Antibody variants against a Vibrio colicin immunity protein

The target is a colicin immunity protein from Vibrio: MGKLSKEQLIELANRFLNAESEEESSYLYNEFNKQFSHPDAANLFFYPENYNARKMGLSDYAPTVEEVIEIALRHKPIQL

The starting Fv, with its heavy chain (HC) and light chain (LC) each numbered sequentially: VH: EVQLVQSGAEVKKPGASVKVSCKASGYILPFYDFHWVRQAPGQGLEWIGGIFYGIGIPYYRRKFQGRVTMTADTSTSTVYMELSSLRSEDTAVYYCARNSFRGYKSGYAIQYWGQGTLVTVSS VL: DVQVTQSPSSLSASVGDRVTITCRSSQSLLNRNGNNLLSWYLHKPGKAPQLLIYDASKRASGVPDRFSGSGSGTDFTLTISSLQPEDFATYYCLQNRIDSSTFGQGTKVEIK

Folding the sequences together gives this model.
């Protein structure tokens, strides 16, 4: 309900991706995940939801911040 | 400060299995991965495989497919490599390693290494 | 599998020498982000490997500036501009694809 706007989500994502230490990265990882019902939205920056991501050339996996946010926002809890 | 601490040296007979552990200091972010690398006497470094830490999915060099199992226990910050059907050629120092931090766009590097575990396979 | 061929297998050099080691990949290591997924390691007996260069040309933290990397795509070079006593070791290139990694055969740098 009082969730961040898309612009604010993009800013949070960029802060996470530009973290300068593991401690800051860990903190922002958790802050980003709190914004979504998705079980691990922040991991979408690093590998797709597909378990066979390594066969898809994971070294070329490079989603935009907007793409990650859209995937995370589309996630629906298991009730369908 | 990242530290990777491996289990102690092992002596095994041909045909046995060995399981080496690698405990990482502190909390490990799920998007990191770990690697296992070995060096047999008089040989170069050989990559065995790796594991995506948070999702627990391993990936192996074809040579080791069917003989190696890599697992992660996120509750203890520990990864494991088990190598079965041991031969004398498997005598080596086995290293675990973790990727660098550097963030999303910084590229990829295997940066932090354990102290190594000597596995000796002899009759 | 990506194959990686390193040259030479060994060389003899003196302190102060300029040393050049090459690494060739069977496939391009350049990803969509513009990173060449190639790193260089120093390895001494009884010690863990040490990262020197990542992304083909970026020096790891704490690595002296006499170490430099260059190249793109399939052809890569490690240069030591002035060899020091602590630099006598075996050097490896590594292609760093997450789903598969491959070391070169190694280059042993020995004191002349």
């Amino acid at each position: 309900m009082g969730k961040l706007s898309k612009e604010q989500l993009i800013e949070l994502a960029n802060r996470f991706l530009n973290a300068e230490s593991e401690e800051e990265s860990s903190y922002l990882y958790n802050e980003f995940n709190k914004q979504f019902s998705h079980p691990d939205a922040a991991n979408l920056f690093f590998y797709p939801e597909n378990y066979n991501a390594r066969k898809m050339g994971l070294s070329d996996y490079a989603p935009t911040v907007e793409e990650v946010i859209e995937i995370a926002l589309r996630h629906k809890p298991i009730q369908l | 400060e990242v530290q990777l601490v491996q289990s102690g040296a092992e002596v095994k007979k041909p045909g046995a299995s060995v399981k080496v552990s690698c405990k990482a200091s502190g909390y490990i972010l799920p998007f990191y991965d770990f690697h296992w690398v070995r060096q047999a006497p008089g040989q170069g470094l050989e990559w065995i495989g790796g594991i995506f830490y948070g999702i627990g999915i391993p990936y192996y060099r074809r040579k080791f497919q069917g003989r190696v199992t890599m697992t992660a226990d996120t509750s203890t910050s520990t990864v494991y490599m088990e190598l079965s059907s041991l031969r004398s050629e498997d005598t080596a120092v086995y290293y675990c390693a973790r990727n660098s931090f550097r963030g999303y766009k910084s590229g990829y590097a295997i940066q932090y290494w354990g102290q190594g575990t000597l596995v000796t396979v002899s009759s | 599998d990506v194959q990686v061929t390193q040259s030479p297998s060994s060389l003899s050099a003196s302190v102060g020498d300029r040393v050049t080691i090459t690494c060739r990949s069977s496939q391009s290591l350049l990803n969509r982000n513009g990173n060449n997924l190639l790193s260089w390691y120093l390895h001494k007996p009884g010690k863990a490997p040490q990262l020197l260069i990542y992304d083909a040309s970026k020096r790891a933290s704490g690595v002296p500036d006499r170490f430099s990397g260059s190249g793109s795509g399939t052809d890569f070079t490690l240069t030591i501009s002035s060899l020091q006593p602590e630099d006598f070791a075996t050097y490896y290139c590594l292609q760093n694809r997450i789903d598969s990694s491959t070391f070169g055969q190694g280059t042993k740098v020995e004191i002349k």

All structures and outcomes are computed rather than measured, each effect coming from a comparison of predicted interfaces.

The first trial changes HC leucine 29 to methionine, HC isoleucine 57 to phenylalanine and HC phenylalanine 101 to valine. The set is predicted to be tolerated, without gain, and the start remains the incumbent. HC Met29 keeps target Ser26 and Tyr29 but loses Ser25, and HC Phe57 still meets target Tyr51. The smaller HC Val101 trades target Ala19 and Ser25 for Ser21.

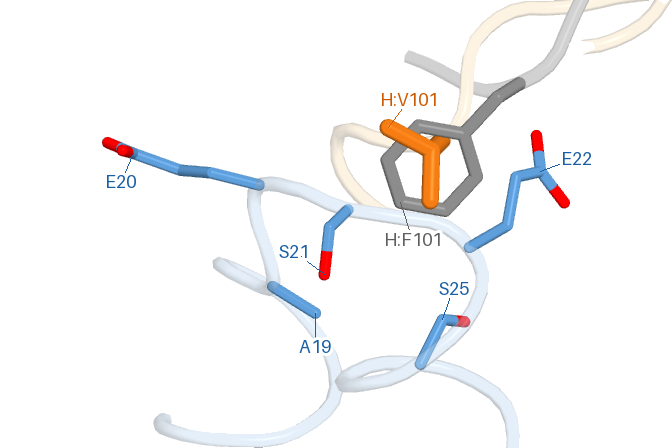
HC phenylalanine 101 (gray) to valine (orange), with target Ala19, Ser21 and Ser25 in blue. Here and below, any dashes link polar atoms that lie close in one sampled model; the text counts only contacts that most of the models share.

The second trial combines HC arginine 98 to threonine, LC asparagine 33 to arginine and LC aspartate 99 to glutamate. It outperforms the start in silico and becomes the incumbent. HC Thr98 gives up a salt bridge to target Glu22, while HC Tyr27 settles against target Glu22, Glu23 and Ser26. LC Arg33 hydrogen-bonds to the backbone of target Pro63. LC Glu99, one methylene longer than an aspartate that made no lasting contact, bonds to target Tyr51 and the Leu58 backbone. Added reach may outweigh the lost ion pair, though no single mutation can be credited.

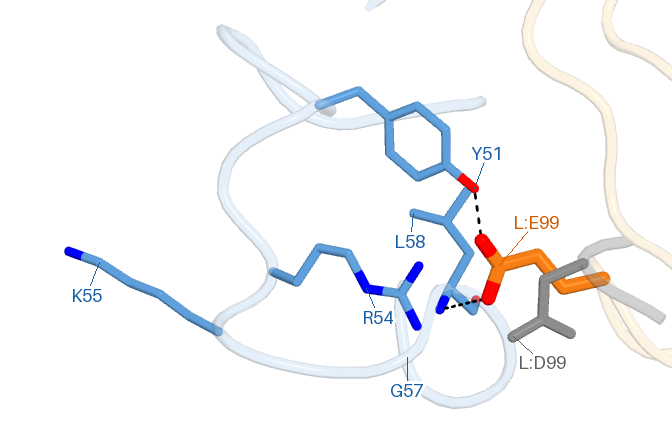
LC aspartate 99 to glutamate, with target Tyr51, Gly57 and Leu58.

Next come HC tyrosine 27 to lysine, HC isoleucine 57 to tryptophan and HC phenylalanine 101 to isoleucine. The variant scores about level with the incumbent and is set aside. HC Lys27 retains only target Ser26, whereas HC Trp57 spreads from target Tyr51 onto Asn52. HC Ile101 leaves target Phe16, Ala19 and Ser25 to lie along Glu20 to Glu22. The contacts do not explain why these losses cost so little.

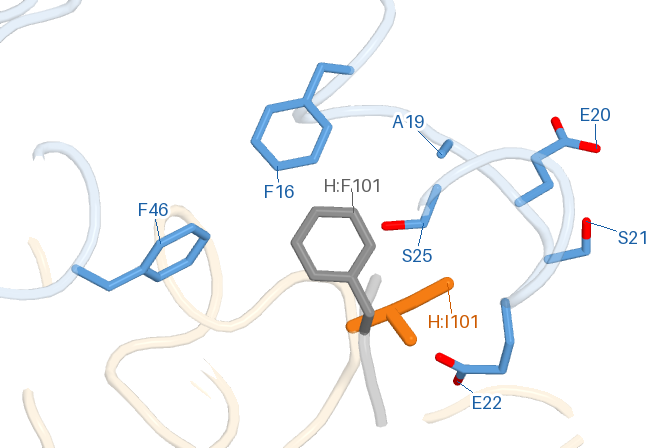
HC phenylalanine 101 to isoleucine, with target Phe16, Ala19, Glu22 and Ser25.

HC tyrosine 112 to alanine, in CDR-H3, is expected to reduce affinity and is not kept. The tyrosine rests against target Glu22 and hydrogen-bonds to it, and alanine does neither. HC Tyr32 also loses its bond to that glutamate. New backbone bonds to it from HC Glu1 and Val2 apparently do not replace the two phenols.

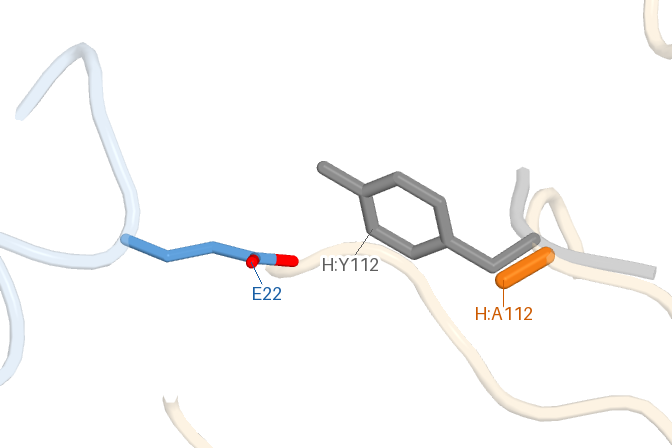
HC tyrosine 112 to alanine, beside target Glu22.

The fifth trial joins HC leucine 29 to isoleucine, HC phenylalanine 101 to histidine and LC glutamate 99 to arginine. It scores far below the incumbent. No reliable bound structure emerges, so the new contacts are unknown. The mutations alter the branching beside target Tyr29, put a polar ring where phenylalanine met target Phe16, and reverse the charge beside target Tyr51. Any of these could contribute.

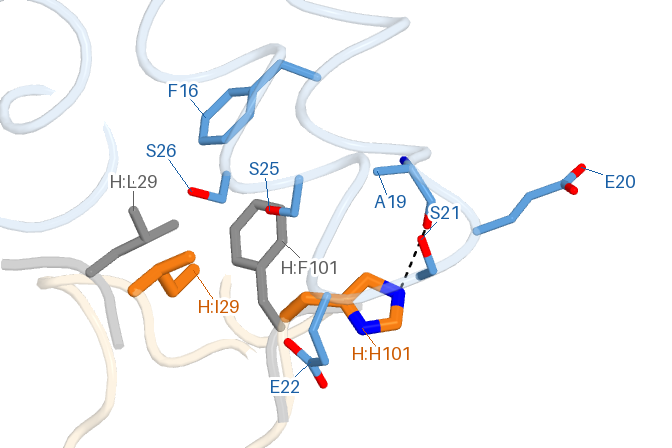
HC phenylalanine 101 to histidine and HC leucine 29 to isoleucine, with target Phe16, Ser25 and Ser26.

LC arginine 97 to tyrosine, in CDR-L3, is predicted to be neutral, and the arginine stays. The ring lies against target Ser59, which arginine only grazes, while LC Arg32 moves from target Ala62 to Asp60 and loses a hydrogen bond. Gain and loss may cancel.

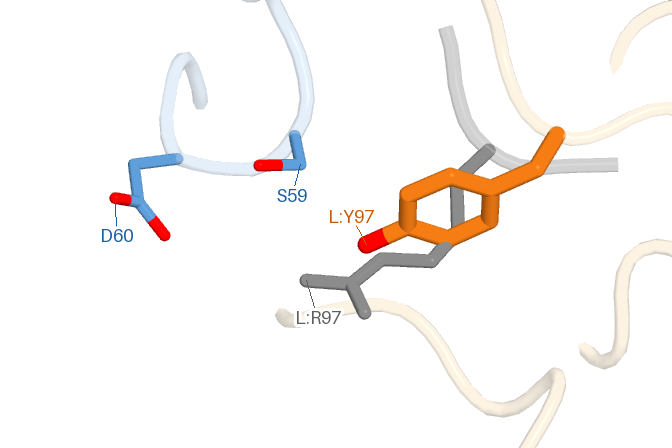
LC arginine 97 to tyrosine, with target Ser59 and Asp60.

With HC leucine 29 to tyrosine, in CDR-H1, the design underperforms in silico. Leucine covers Ser25, Ser26 and Tyr29 on a target helix, and the new ring exchanges that packing for a hydrogen bond to Ser26. HC Tyr32 also lets go of target Glu22, suggesting that the bulky, rigid side chain unsettles its neighbors. Leucine is retained.

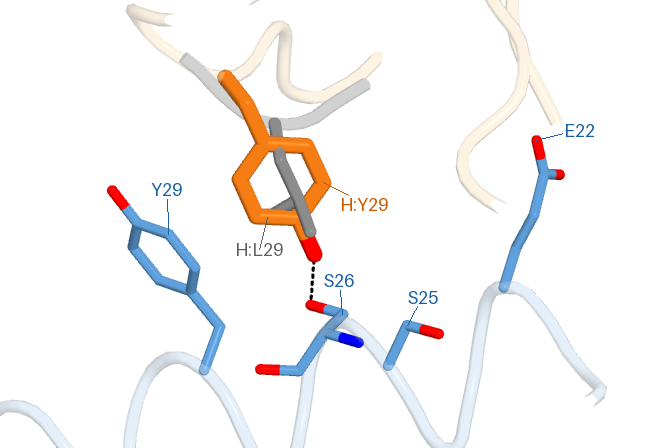
HC leucine 29 to tyrosine, with target Ser25, Ser26 and Tyr29.

HC phenylalanine 52 to isoleucine, in CDR-H2, is predicted to be advantageous and is carried forward. Isoleucine keeps target Tyr47 and Tyr51 but releases Leu58, and LC Glu99 gains contact with target Gly57. A compact aliphatic group may fit more easily against the two rings, although the contacts alone do not account for the gain.

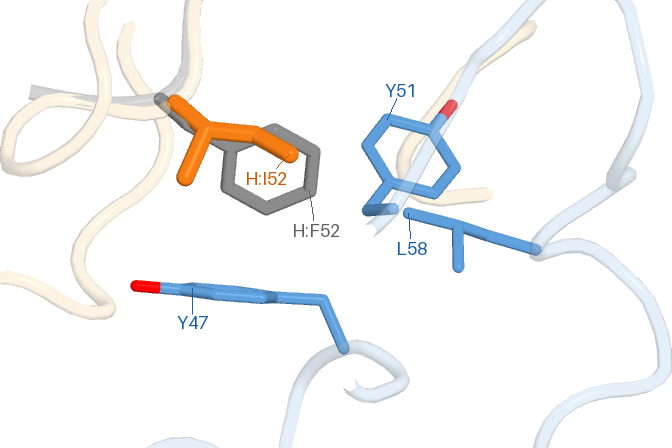
HC phenylalanine 52 to isoleucine, with target Tyr47, Tyr51 and Leu58.

The ninth trial brings HC tyrosine 27 to histidine, HC isoleucine 57 to arginine and LC isoleucine 98 to methionine. Together they are expected to enhance affinity, and all enter the incumbent. HC His27 preserves the tyrosine's packing and adds a hydrogen bond to target Ser26. HC Arg57 adds one to target Tyr51, and LC Met98 stays on target Leu58. Elsewhere, HC Lys105 and LC Arg32 bond to the target backbone at Leu17 and Asp60 respectively, while HC Tyr104 loses target Leu17 and Phe45. This trial cannot apportion the benefit.

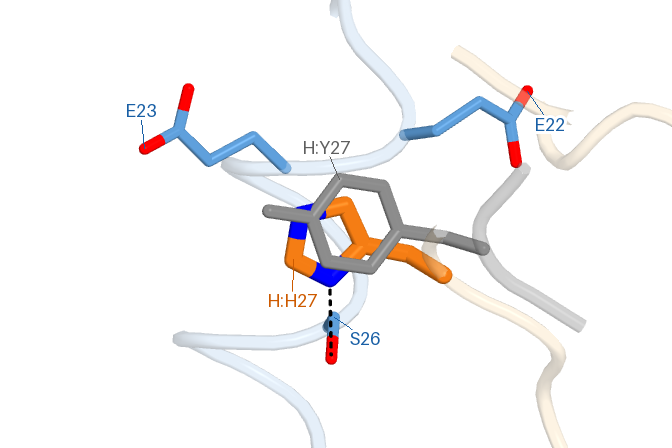
HC tyrosine 27 to histidine, with target Glu22, Glu23 and Ser26.

HC arginine 102 to tyrosine, in CDR-H3, scores below the incumbent and is dropped. Arginine lies against target Glu20, whereas tyrosine merely brushes Ala19 and Glu20. The adjacent HC Phe101 loses target Phe16 and Leu17. A long, positive side chain plausibly suits this acidic stretch and helps keep the neighboring ring seated.

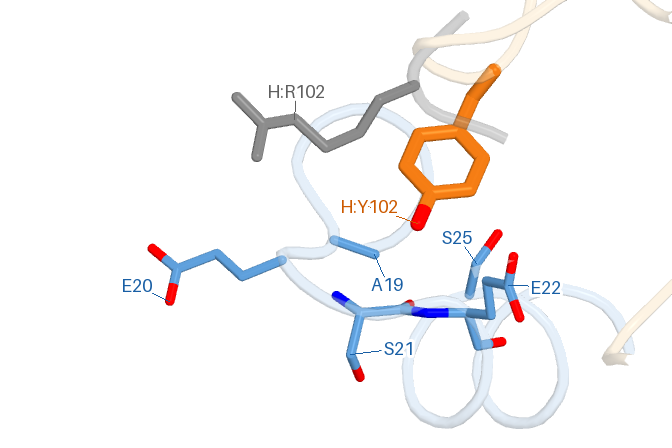
HC arginine 102 to tyrosine, with target Ala19 and Glu20.

The next trial changes HC phenylalanine 101 to tryptophan, HC arginine 102 to asparagine and HC tyrosine 112 to asparagine. The combination is predicted to be severely damaging. The antibody shifts on the target, and HC Trp101 lies along target Ala19 to Glu22, away from the hydrophobic Phe16, Leu17 and Phe46. HC Asn102 loses target Glu20, and HC Asn112 loses target Glu22. With so much of CDR-H3 disturbed, the blame cannot be assigned to one mutation.

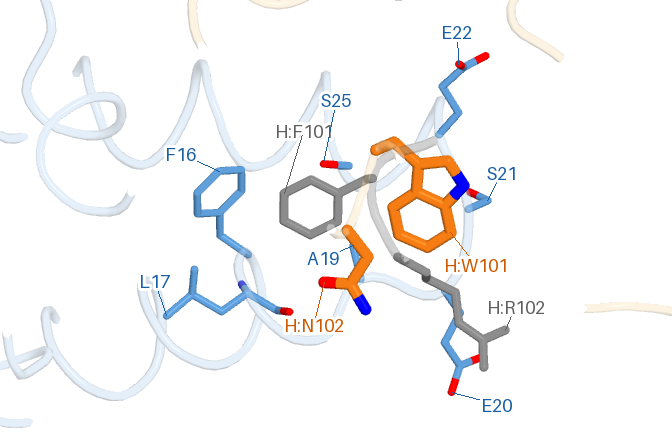
HC phenylalanine 101 to tryptophan and HC arginine 102 to asparagine, with target Phe16, Leu17, Glu20 and Glu22.

HC arginine 57 to isoleucine, a return to the starting residue, scores above the incumbent and is adopted. The hydrogen bond to target Tyr51 disappears, but the packing remains and HC Ile52 regains that ring. LC Asn31 also bonds to the backbone of target Ser59. Nonpolar cover seems to serve target Tyr51 better than the arginine's bond, which suggests that the ninth trial's gain came from HC His27, LC Met98 or both.

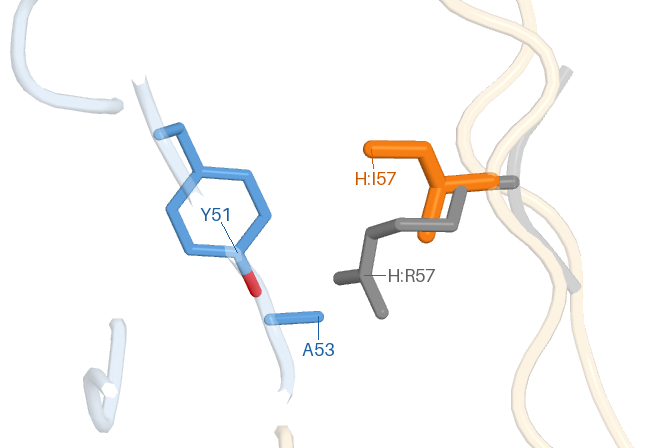
HC arginine 57 to isoleucine, with target Tyr51 and Ala53.

A variant carrying HC histidine 27 to phenylalanine, HC tyrosine 112 to phenylalanine and LC arginine 32 to leucine underperforms in silico. Each position keeps its packing partners, and LC Leu32 still bonds to target Asp60 through its own backbone. HC Phe27, however, cannot hydrogen-bond to target Ser26, and HC Phe101 slips from target Phe16 and Leu17 toward Glu20 and Ser21. Removing polar groups that face acidic surface may be the cost.

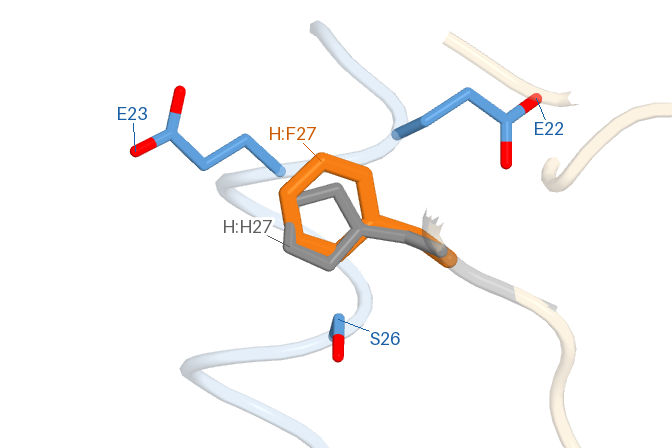
HC histidine 27 to phenylalanine, with target Glu22, Glu23 and Ser26.

The fourteenth trial combines HC phenylalanine 31 to tyrosine, HC tyrosine 32 to aspartate and HC tyrosine 112 to isoleucine. Affinity is expected to fall sharply, and the complex cannot be modelled with confidence. In the incumbent, HC Phe31 sits among target Phe16, Tyr29, Phe46 and Tyr47, while HC Tyr32 and Tyr112 engage target Glu22. Repulsion between the new aspartate and that glutamate is one possible cause.

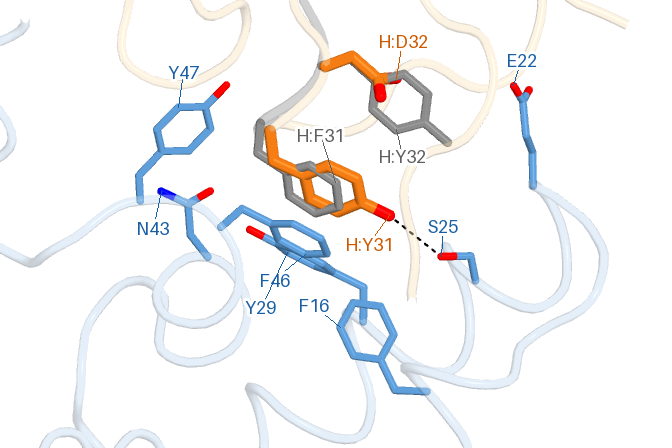
HC phenylalanine 31 to tyrosine and HC tyrosine 32 to aspartate, with target Phe16, Glu22, Tyr29 and Phe46.

HC arginine 102 to asparagine, now made alone, is predicted to be damaging. The short amide loses target Glu20 and only skims Leu17. HC Phe101 again leaves target Phe16, and HC Phe31 loses target Tyr47. As with tyrosine here, removing the arginine appears to loosen nearby aromatic packing.

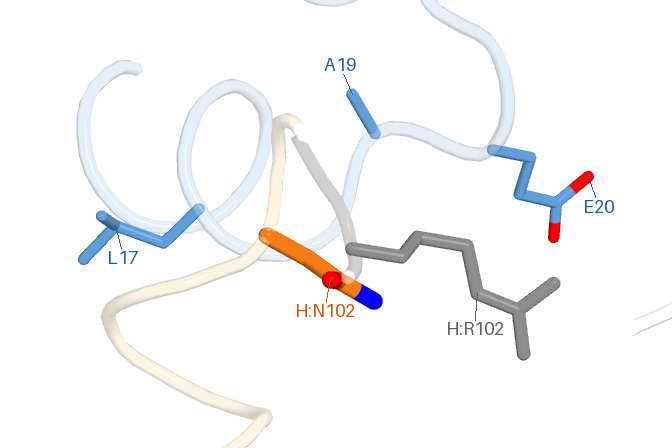
HC arginine 102 to asparagine, with target Leu17, Ala19 and Glu20.

With HC phenylalanine 31 to tyrosine, HC lysine 105 to serine and LC arginine 33 to serine, the design scores far below the incumbent. HC Tyr31 gains a backbone hydrogen bond to target Tyr47 but loses Phe16. The serines seem too short to reach the target backbone, where HC Lys105 bonded to Leu17 and LC Arg33 to Phe45 and Tyr61. Each mutation's share is unresolved.

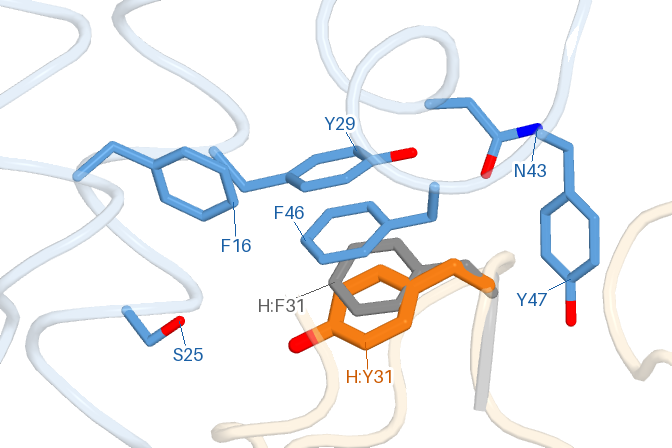
HC phenylalanine 31 to tyrosine, with target Phe16, Tyr29, Phe46 and Tyr47.

The best design overall is that of the twelfth trial, which scores far above the start and has a confidently predicted interface. It differs from the start by HC His27, Ile52 and Thr98 and LC Arg33, Met98 and Glu99.

Its sequence is: VH: EVQLVQSGAEVKKPGASVKVSCKASGHILPFYDFHWVRQAPGQGLEWIGGIIYGIGIPYYRRKFQGRVTMTADTSTSTVYMELSSLRSEDTAVYYCATNSFRGYKSGYAIQYWGQGTLVTVSS VL: DVQVTQSPSSLSASVGDRVTITCRSSQSLLNRRGNNLLSWYLHKPGKAPQLLIYDASKRASGVPDRFSGSGSGTDFTLTISSLQPEDFATYYCLQNRMESSTFGQGTKVEIK

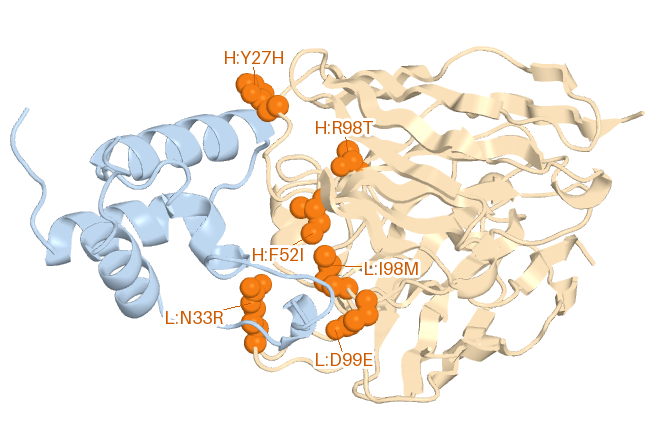
The final complex, with the target pale blue, the binder pale orange and the side chains that differ from the start as orange spheres.

The predictions favor a hydrophobic center, with HC Phe31 and Phe101 against target Phe16 and Phe46, HC Leu29 on the helix bearing target Tyr29, and isoleucines at HC 52, 55 and 57 over target Tyr47 and Tyr51. Around it they favor polar rings, with HC His27 at target Ser26 and HC Tyr32 and Tyr112 at target Glu22. Long, positive side chains complete the rim, HC Arg102 lying beside target Glu20 while HC Lys105 and LC Arg33 reach the target backbone. Smaller aliphatic residues at HC 101 and aromatic ones at HC 57 are tolerated in combination, without benefit. The predictions disfavor tyrosine at HC 29, alanine at HC 112, tyrosine or asparagine at HC 102, and combinations that shorten the rim's side chains or strip their polar groups.